# Nanobody edits against a bacterial DUF302 domain-containing protein

A leucine on a helix of the target, a bacterial DUF302 domain-containing protein, lay at the centre of the site, with small alanines and charged residues around it. The starting nanobody covered this helix with its CDR loops and part of its framework, while CDR3 also reached a neighbouring strand. All structures and outcomes described here were predicted by a structural model and have not been verified by experiment.

Target sequence: MISQEQAIGFSVELDEEFESVKEKVIEALKVEGFGVLTEIDVKATLKKKLDVDFHPYQILGACNPPLAYEALKIAPHVGLLLPCNVIVNQITDDRVNVSFIDPVLMMEVASEPALKGVAEDAKARLLRVMASLEGEVD

Starting nanobody: EVQLVESGGGLVQPGGSLRLSCAASDYTFRTEENGWYRQAPGKGREFVAAIIKSGTTYYADSVKGRFTISRDNSKNTVYLQMNSLRAEDTAVYYCAAFIRFGTIFLYWGQGTQVTVSS

Residues are numbered sequentially along each chain, without an antibody numbering scheme. Each round edited the parent sequence, meaning the best nanobody up to that point, and was compared with it.

Round 1. Glu33 to Met in CDR1 was combined with Ile52 to Arg in CDR2. Glu33 had rested against target Leu127, and Ile52 against target Glu120. The variant was predicted to bind far more weakly. Met33 added target Ala124 and Arg52 formed a salt bridge with Glu120, while binder Thr103 lost its hydrogen bond to the backbone of target Ser11. The new side chains may have shifted the fit, but neither could be blamed alone.

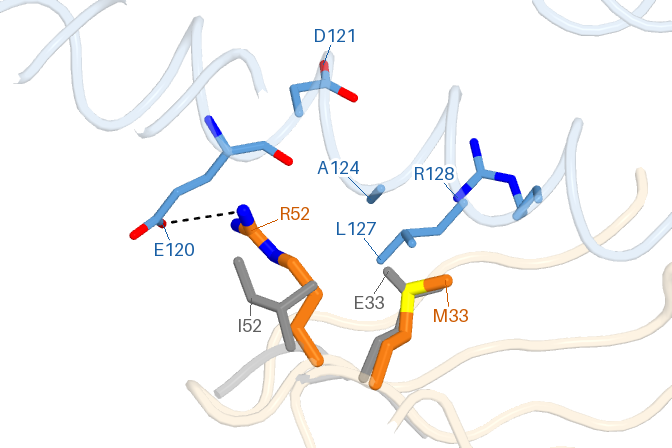
Glu33 to Met and Ile52 to Arg, with old side chains gray, new ones orange, and target residues including Glu120, Ala124 and Leu127 blue. Only one of the repeated predictions is pictured each time, with dashes for its possible hydrogen bonds; a bond that most other predictions lack is treated as absent in the text.

Round 2. Phe98 to His changed a CDR3 ring that lay against target Leu127, Met130 and Ala131. This design ranked far lower. Histidine kept only the Leu127 contact, suggesting that a smaller, more polar ring covered this hydrophobic patch poorly.

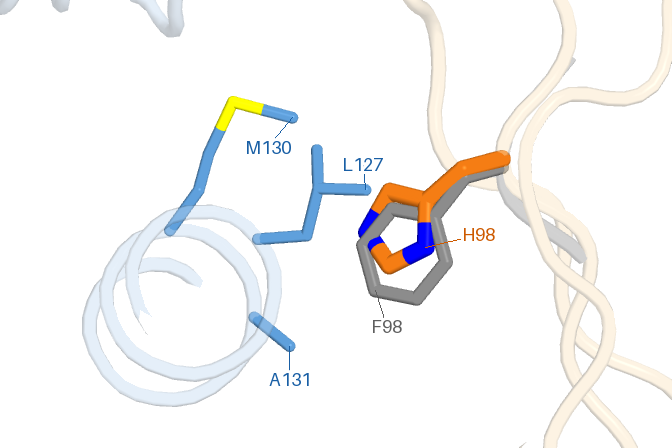
Phe98 to His beside target Leu127, Met130 and Ala131.

Round 3. CDR3 received Arg100 to Val and Phe101 to Tyr. Arg100 had formed a salt bridge with target Asp102, close to the like charge of target Lys123, whereas Phe101 only grazed target Gln4. Predicted binding was weaker. Neither new residue held a steady contact, and binder Thr103 lost its bond to the strand. Losing the salt bridge was a plausible cause, though the edits were not separated.

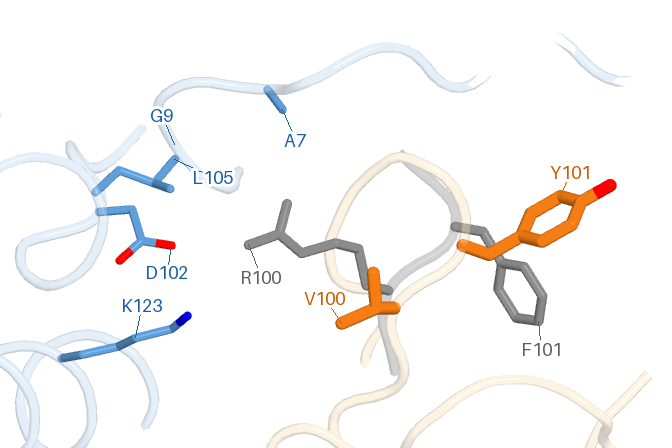
Arg100 to Val and Phe101 to Tyr, with target Gly9, Asp102 and Lys123.

Round 4. Tyr58 to Lys in CDR2 accompanied Ile104 to Ala in CDR3. Tyr58 had contacted target Asp121 and Ala124, hydrogen bonding to the Asp121 backbone, and Ile104 had spanned target Phe10 and Leu127. The pair ranked far lower. The nanobody could not be placed reliably, so the new contacts were unknown. Giving up an aromatic ring and a branched hydrophobe together probably cost too much packing.

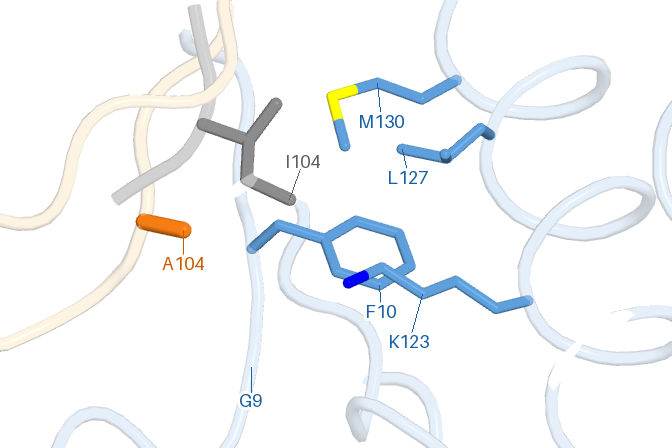
Ile104 to Ala near target Phe10, Leu127 and Met130.

Round 5. Thr103 to Arg replaced the CDR3 residue that hydrogen bonded to the backbone of target Ser11. The result was predicted to bind more weakly. Arginine kept that bond and added another to Ser11, so the contacts did not explain the decline.

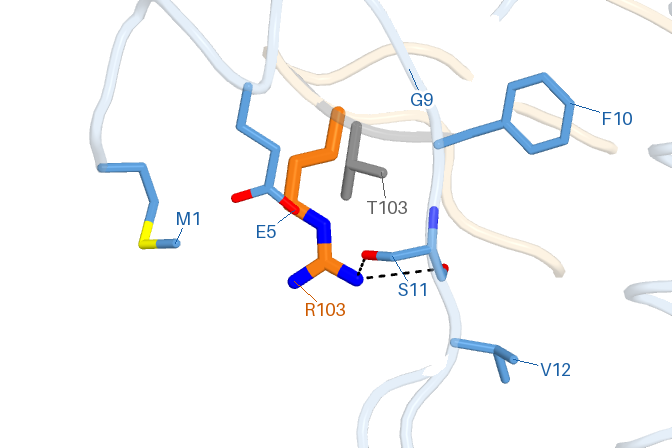
Thr103 to Arg alongside target Gly9, Phe10 and Ser11.

Round 6. Glu33 to Ser altered the CDR1 side chain resting on target Leu127. It ranked far lower than the parent sequence. Serine scarcely reached the leucine, which suggested that the carbon portion of glutamate had supplied useful packing despite its charged tip.

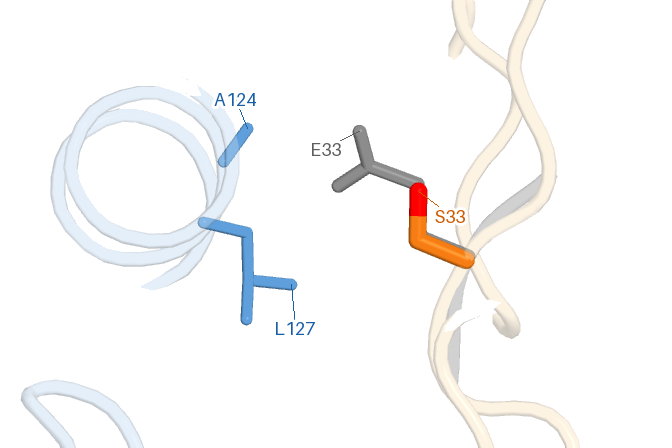
Glu33 to Ser with target Ala124 and Leu127.

Round 7. Phe98 to Leu and Leu106 to Tyr were made together in CDR3. Phe98 had covered target Leu127, Met130 and Ala131, while Leu106 met target Ala131 and Glu134. Much weaker binding was predicted. No dependable arrangement of the complex emerged. Redistributing bulk around Ala131 may have spoiled the fit against the helix.

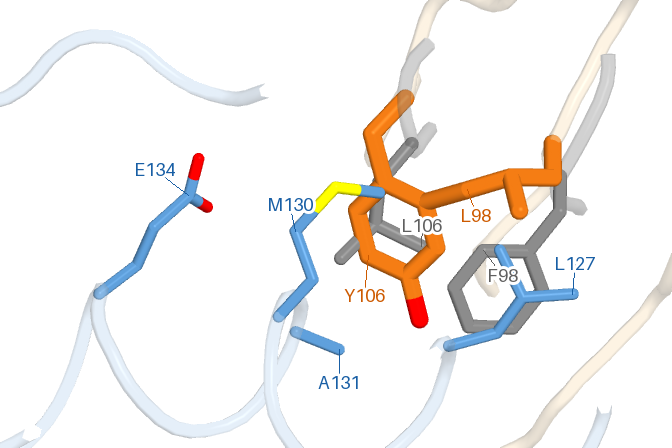
Phe98 to Leu and Leu106 to Tyr near target Leu127, Met130, Ala131 and Glu134.

Round 8. CDR2 received Ile52 to Phe and Tyr58 to Phe. Ile52 had touched target Glu120, and Tyr58 had lain on target Asp121 and Ala124 with a hydrogen bond to the Asp121 backbone. The variant was predicted to bind more tightly and became the parent sequence. Phe52 reached target Glu120, Lys123 and Ala124, while Phe58 gave up the hydrogen bond and covered Glu120, Asp121 and Ala124. Binder Thr56 gained a hydrogen bond to Glu120, and binder Phe98 lost contact with target Ala131. Broader packing by CDR2 may have helped, although neither edit could be credited alone.

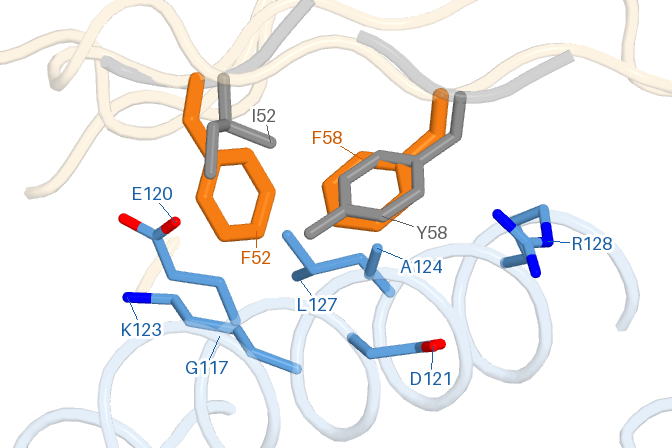
Ile52 to Phe and Tyr58 to Phe, with target Glu120, Asp121, Lys123 and Ala124.

Round 9. Leu106 to Tyr was tried alone, at the CDR3 position touching target Ala131 and Glu134. The design ranked far lower. Tyrosine kept both contacts and hydrogen bonded to Glu134, while Ala131 regained binder Phe98 and lost binder Tyr37. These changes did not account for so large a drop, though the ring may have fitted less comfortably than leucine.

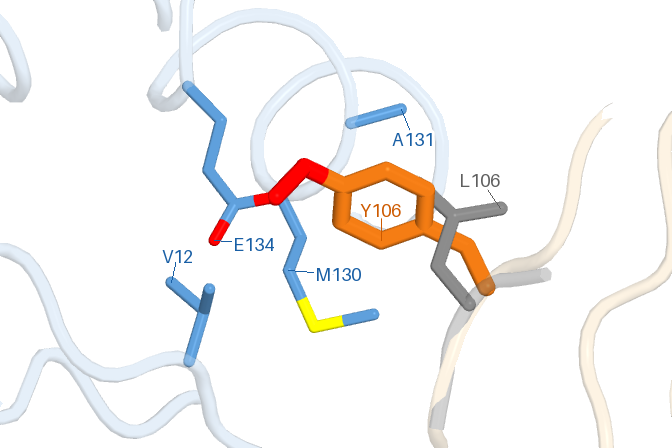
Leu106 to Tyr beside target Met130, Ala131 and Glu134.

Round 10. Phe58 to Tyr was paired with Leu106 to Met. Phe58 had covered target Glu120, Asp121 and Ala124, and Leu106 had met target Ala131 and Glu134. This combination was predicted to bind far more weakly. Tyr58 recovered its bond to the Asp121 backbone but left Glu120, and Met106 added target Met130. The cost of burying a hydroxyl or of ordering a flexible methionine could have contributed.

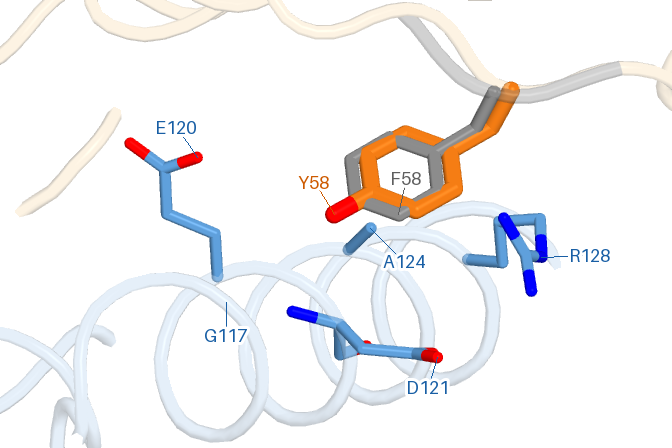
Phe58 to Tyr near target Glu120, Asp121 and Ala124.

Round 11. Phe52 to Thr replaced the CDR2 ring lying across target Glu120, Lys123 and Ala124. The design ranked higher, and Thr52 was carried forward with Phe58. Threonine touched only Glu120, but binder Glu33 now reached Ala124. In the framework, Tyr37 moved from target Ala131 to Val137 and Arg45 gained a salt bridge with target Glu136, while Leu106 of CDR3 left target Glu134. A small polar residue may have let the whole nanobody settle more favorably.

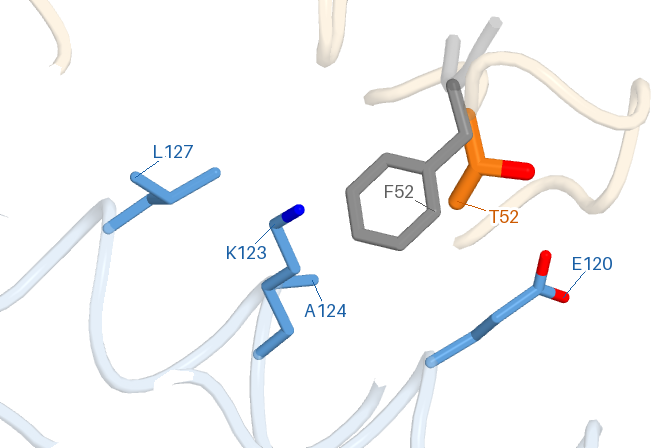
Phe52 to Thr with target Glu120, Lys123 and Ala124.

Round 12. Thr52 to Ile restored the starting residue at a position touching target Glu120. Binding was predicted to weaken. Isoleucine still met Glu120, but the contacts just gained by binder Glu33, Tyr37 and Arg45 disappeared, and earlier ones around target Ala131 and Glu134 returned. This supported the inference that position 52 influenced how the wider interface sat.

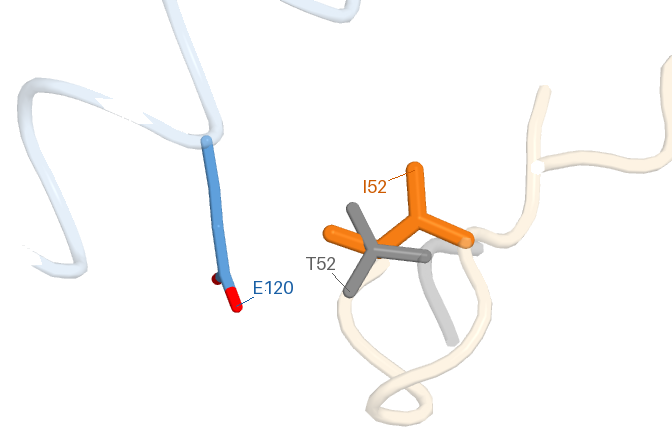
Thr52 to Ile next to target Glu120.

Round 13. Glu32 to Ile in CDR1 came with Ser54 to Arg in CDR2. Glu32 had formed a salt bridge with target Lys123, near the like charge of target Asp102, and Ser54 had hydrogen bonded to target Glu120. The variant ranked far lower. Its position on the target was too uncertain to assign contacts, but replacing both polar partners of the helix was a possible cause.

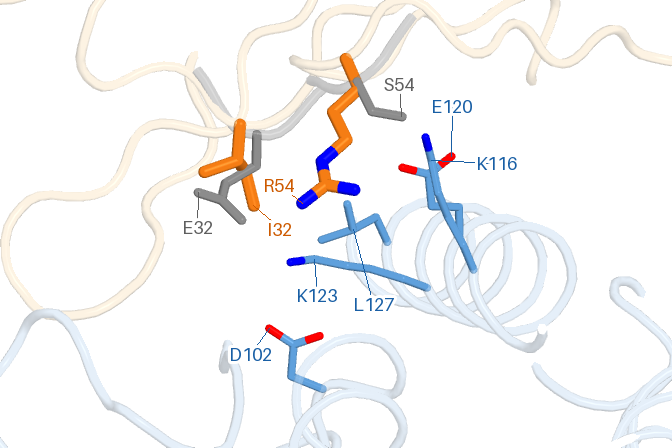
Glu32 to Ile and Ser54 to Arg near target Asp102, Glu120 and Lys123.

Round 14. The edits were Glu33 to Tyr and Arg100 to Gln. Glu33 had lain against target Ala124 and Leu127, while Arg100 paired with target Asp102 and hydrogen bonded to the backbones of target Gln6 and Gly9. The design was predicted to bind much more weakly, and no trustworthy binding geometry was found. Tyrosine may have crowded the helix, and neutral glutamine could not have kept the salt bridge.

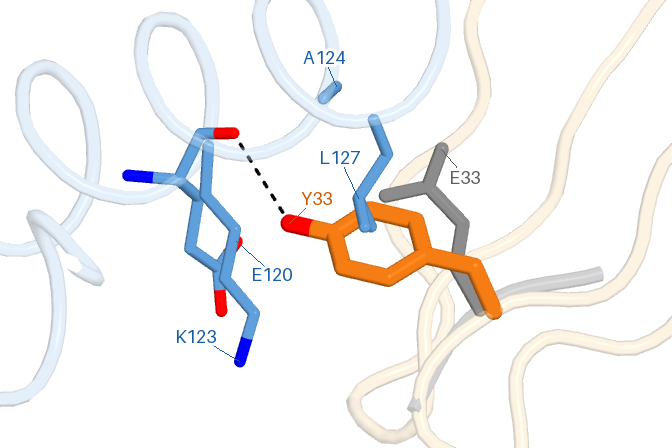
Glu33 to Tyr beside target Lys123, Ala124 and Leu127.

Round 15. Glu32 to Ile was combined with Thr56 to Arg in CDR2. Glu32 had paired with target Lys123, and Thr56 had hydrogen bonded to target Glu120. Together they ranked far lower. Ile32 only brushed the target, while Arg56 engaged target Gly117 and formed a salt bridge with target Asp121. Binder Arg45 lost its links to target Glu136 and Asp138. Both designs containing Ile32 fared badly, which pointed to the Lys123 salt bridge without isolating it.

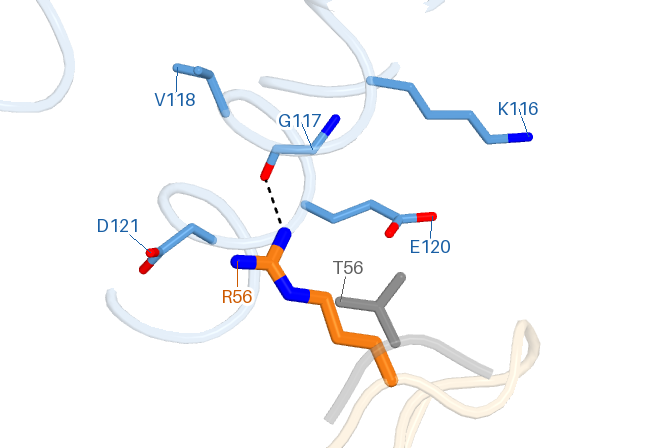
Thr56 to Arg with target Gly117, Glu120 and Asp121.

Round 16. Leu106 to Lys changed the CDR3 side chain sitting on target Ala131. Predicted binding fell sharply. Lysine kept that contact, hydrogen bonded to the Ala131 backbone and formed a salt bridge with target Glu134. As with tyrosine here, new polar bonds apparently could not replace the fit of a compact hydrophobe.

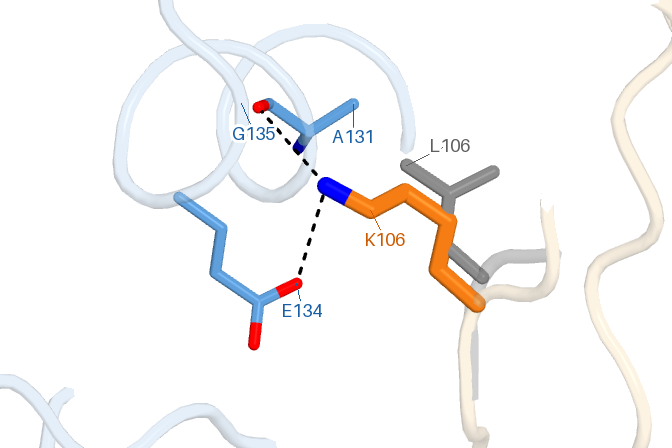
Leu106 to Lys near target Ala131, Glu134 and Gly135.

Round 17. Glu33 to Val accompanied Thr103 to Glu. Glu33 had touched target Ala124 and Leu127, and Thr103 had bonded to the backbone of target Ser11. This variant ranked far lower. Val33 kept only Leu127, and Glu103 added a bond to Ser11. Binder Arg100 and Trp108 lost hydrogen bonds to target Gly9 and Glu136, respectively. Shorter reach at position 33 or a disturbed CDR3 could have been responsible.

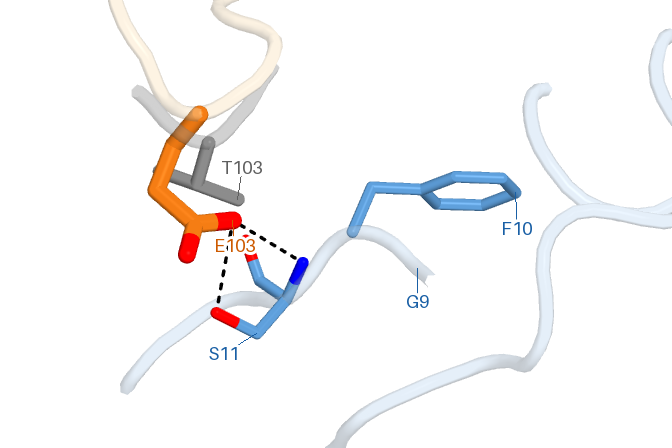
Thr103 to Glu alongside target Gly9, Phe10 and Ser11.

Round 18. Gly102 to Leu added a side chain where CDR3 had just skimmed target Gln6. The nanobody was predicted to bind more weakly. Leucine made only glancing contact with target Glu5 and Ala7, while binder Tyr37, Arg45 and Trp108 lost contacts along target Glu136 to Asp138. Glycine may have allowed a loop shape that leucine disfavored.

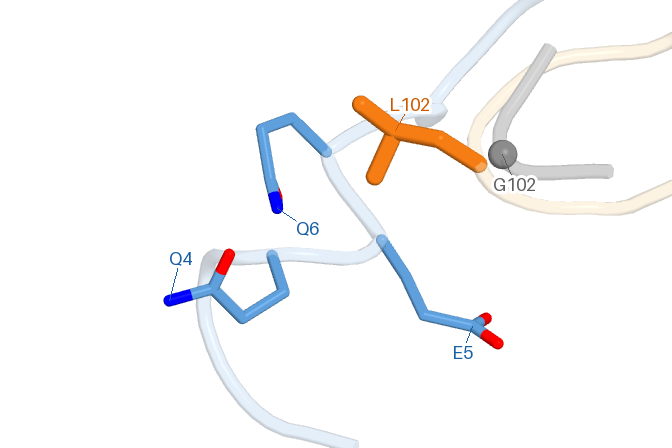
Gly102 to Leu near target Gln4, Glu5 and Gln6.

The best design overall came from round 11. It carried Ile52 to Thr and Tyr58 to Phe, and was predicted to bind more tightly than the starting nanobody, with a confidently modelled interface.

Final nanobody: EVQLVESGGGLVQPGGSLRLSCAASDYTFRTEENGWYRQAPGKGREFVAAITKSGTTFYADSVKGRFTISRDNSKNTVYLQMNSLRAEDTAVYYCAAFIRFGTIFLYWGQGTQVTVSS

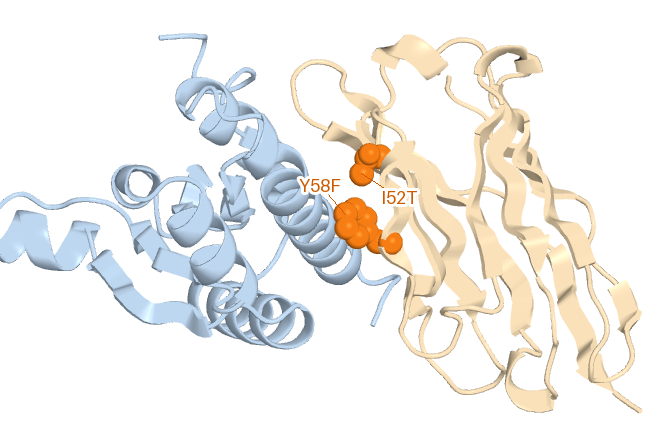
The final complex, with the target pale blue, the binder pale orange, and the Ile52 to Thr and Tyr58 to Phe side chains as orange spheres.

The predictions favored a hydrophobic CDR3 core, with Phe98, Ile104 and Leu106 covering target Phe10, Leu127, Met130 and Ala131, and binder Glu33 lying across target Ala124 and Leu127. In CDR2 they favored a small threonine at 52 and a plain aromatic ring at 58, with the hydroxyls of Ser54 and Thr56 near target Glu120. The best design also held salt bridges from binder Glu32, Arg100 and Arg45 to target Lys123, Asp102 and Glu136, respectively, although none was tested alone.

Single edits argued against serine at binder position 33, larger hydrophobes at 52, histidine at 98, leucine at 102, arginine at 103, and tyrosine or lysine at 106. Extra hydrogen bonds and salt bridges from long side chains repeatedly appeared in lower-ranked designs, so the predictions favored preserving the fit along the helix over reaching for more polar partners.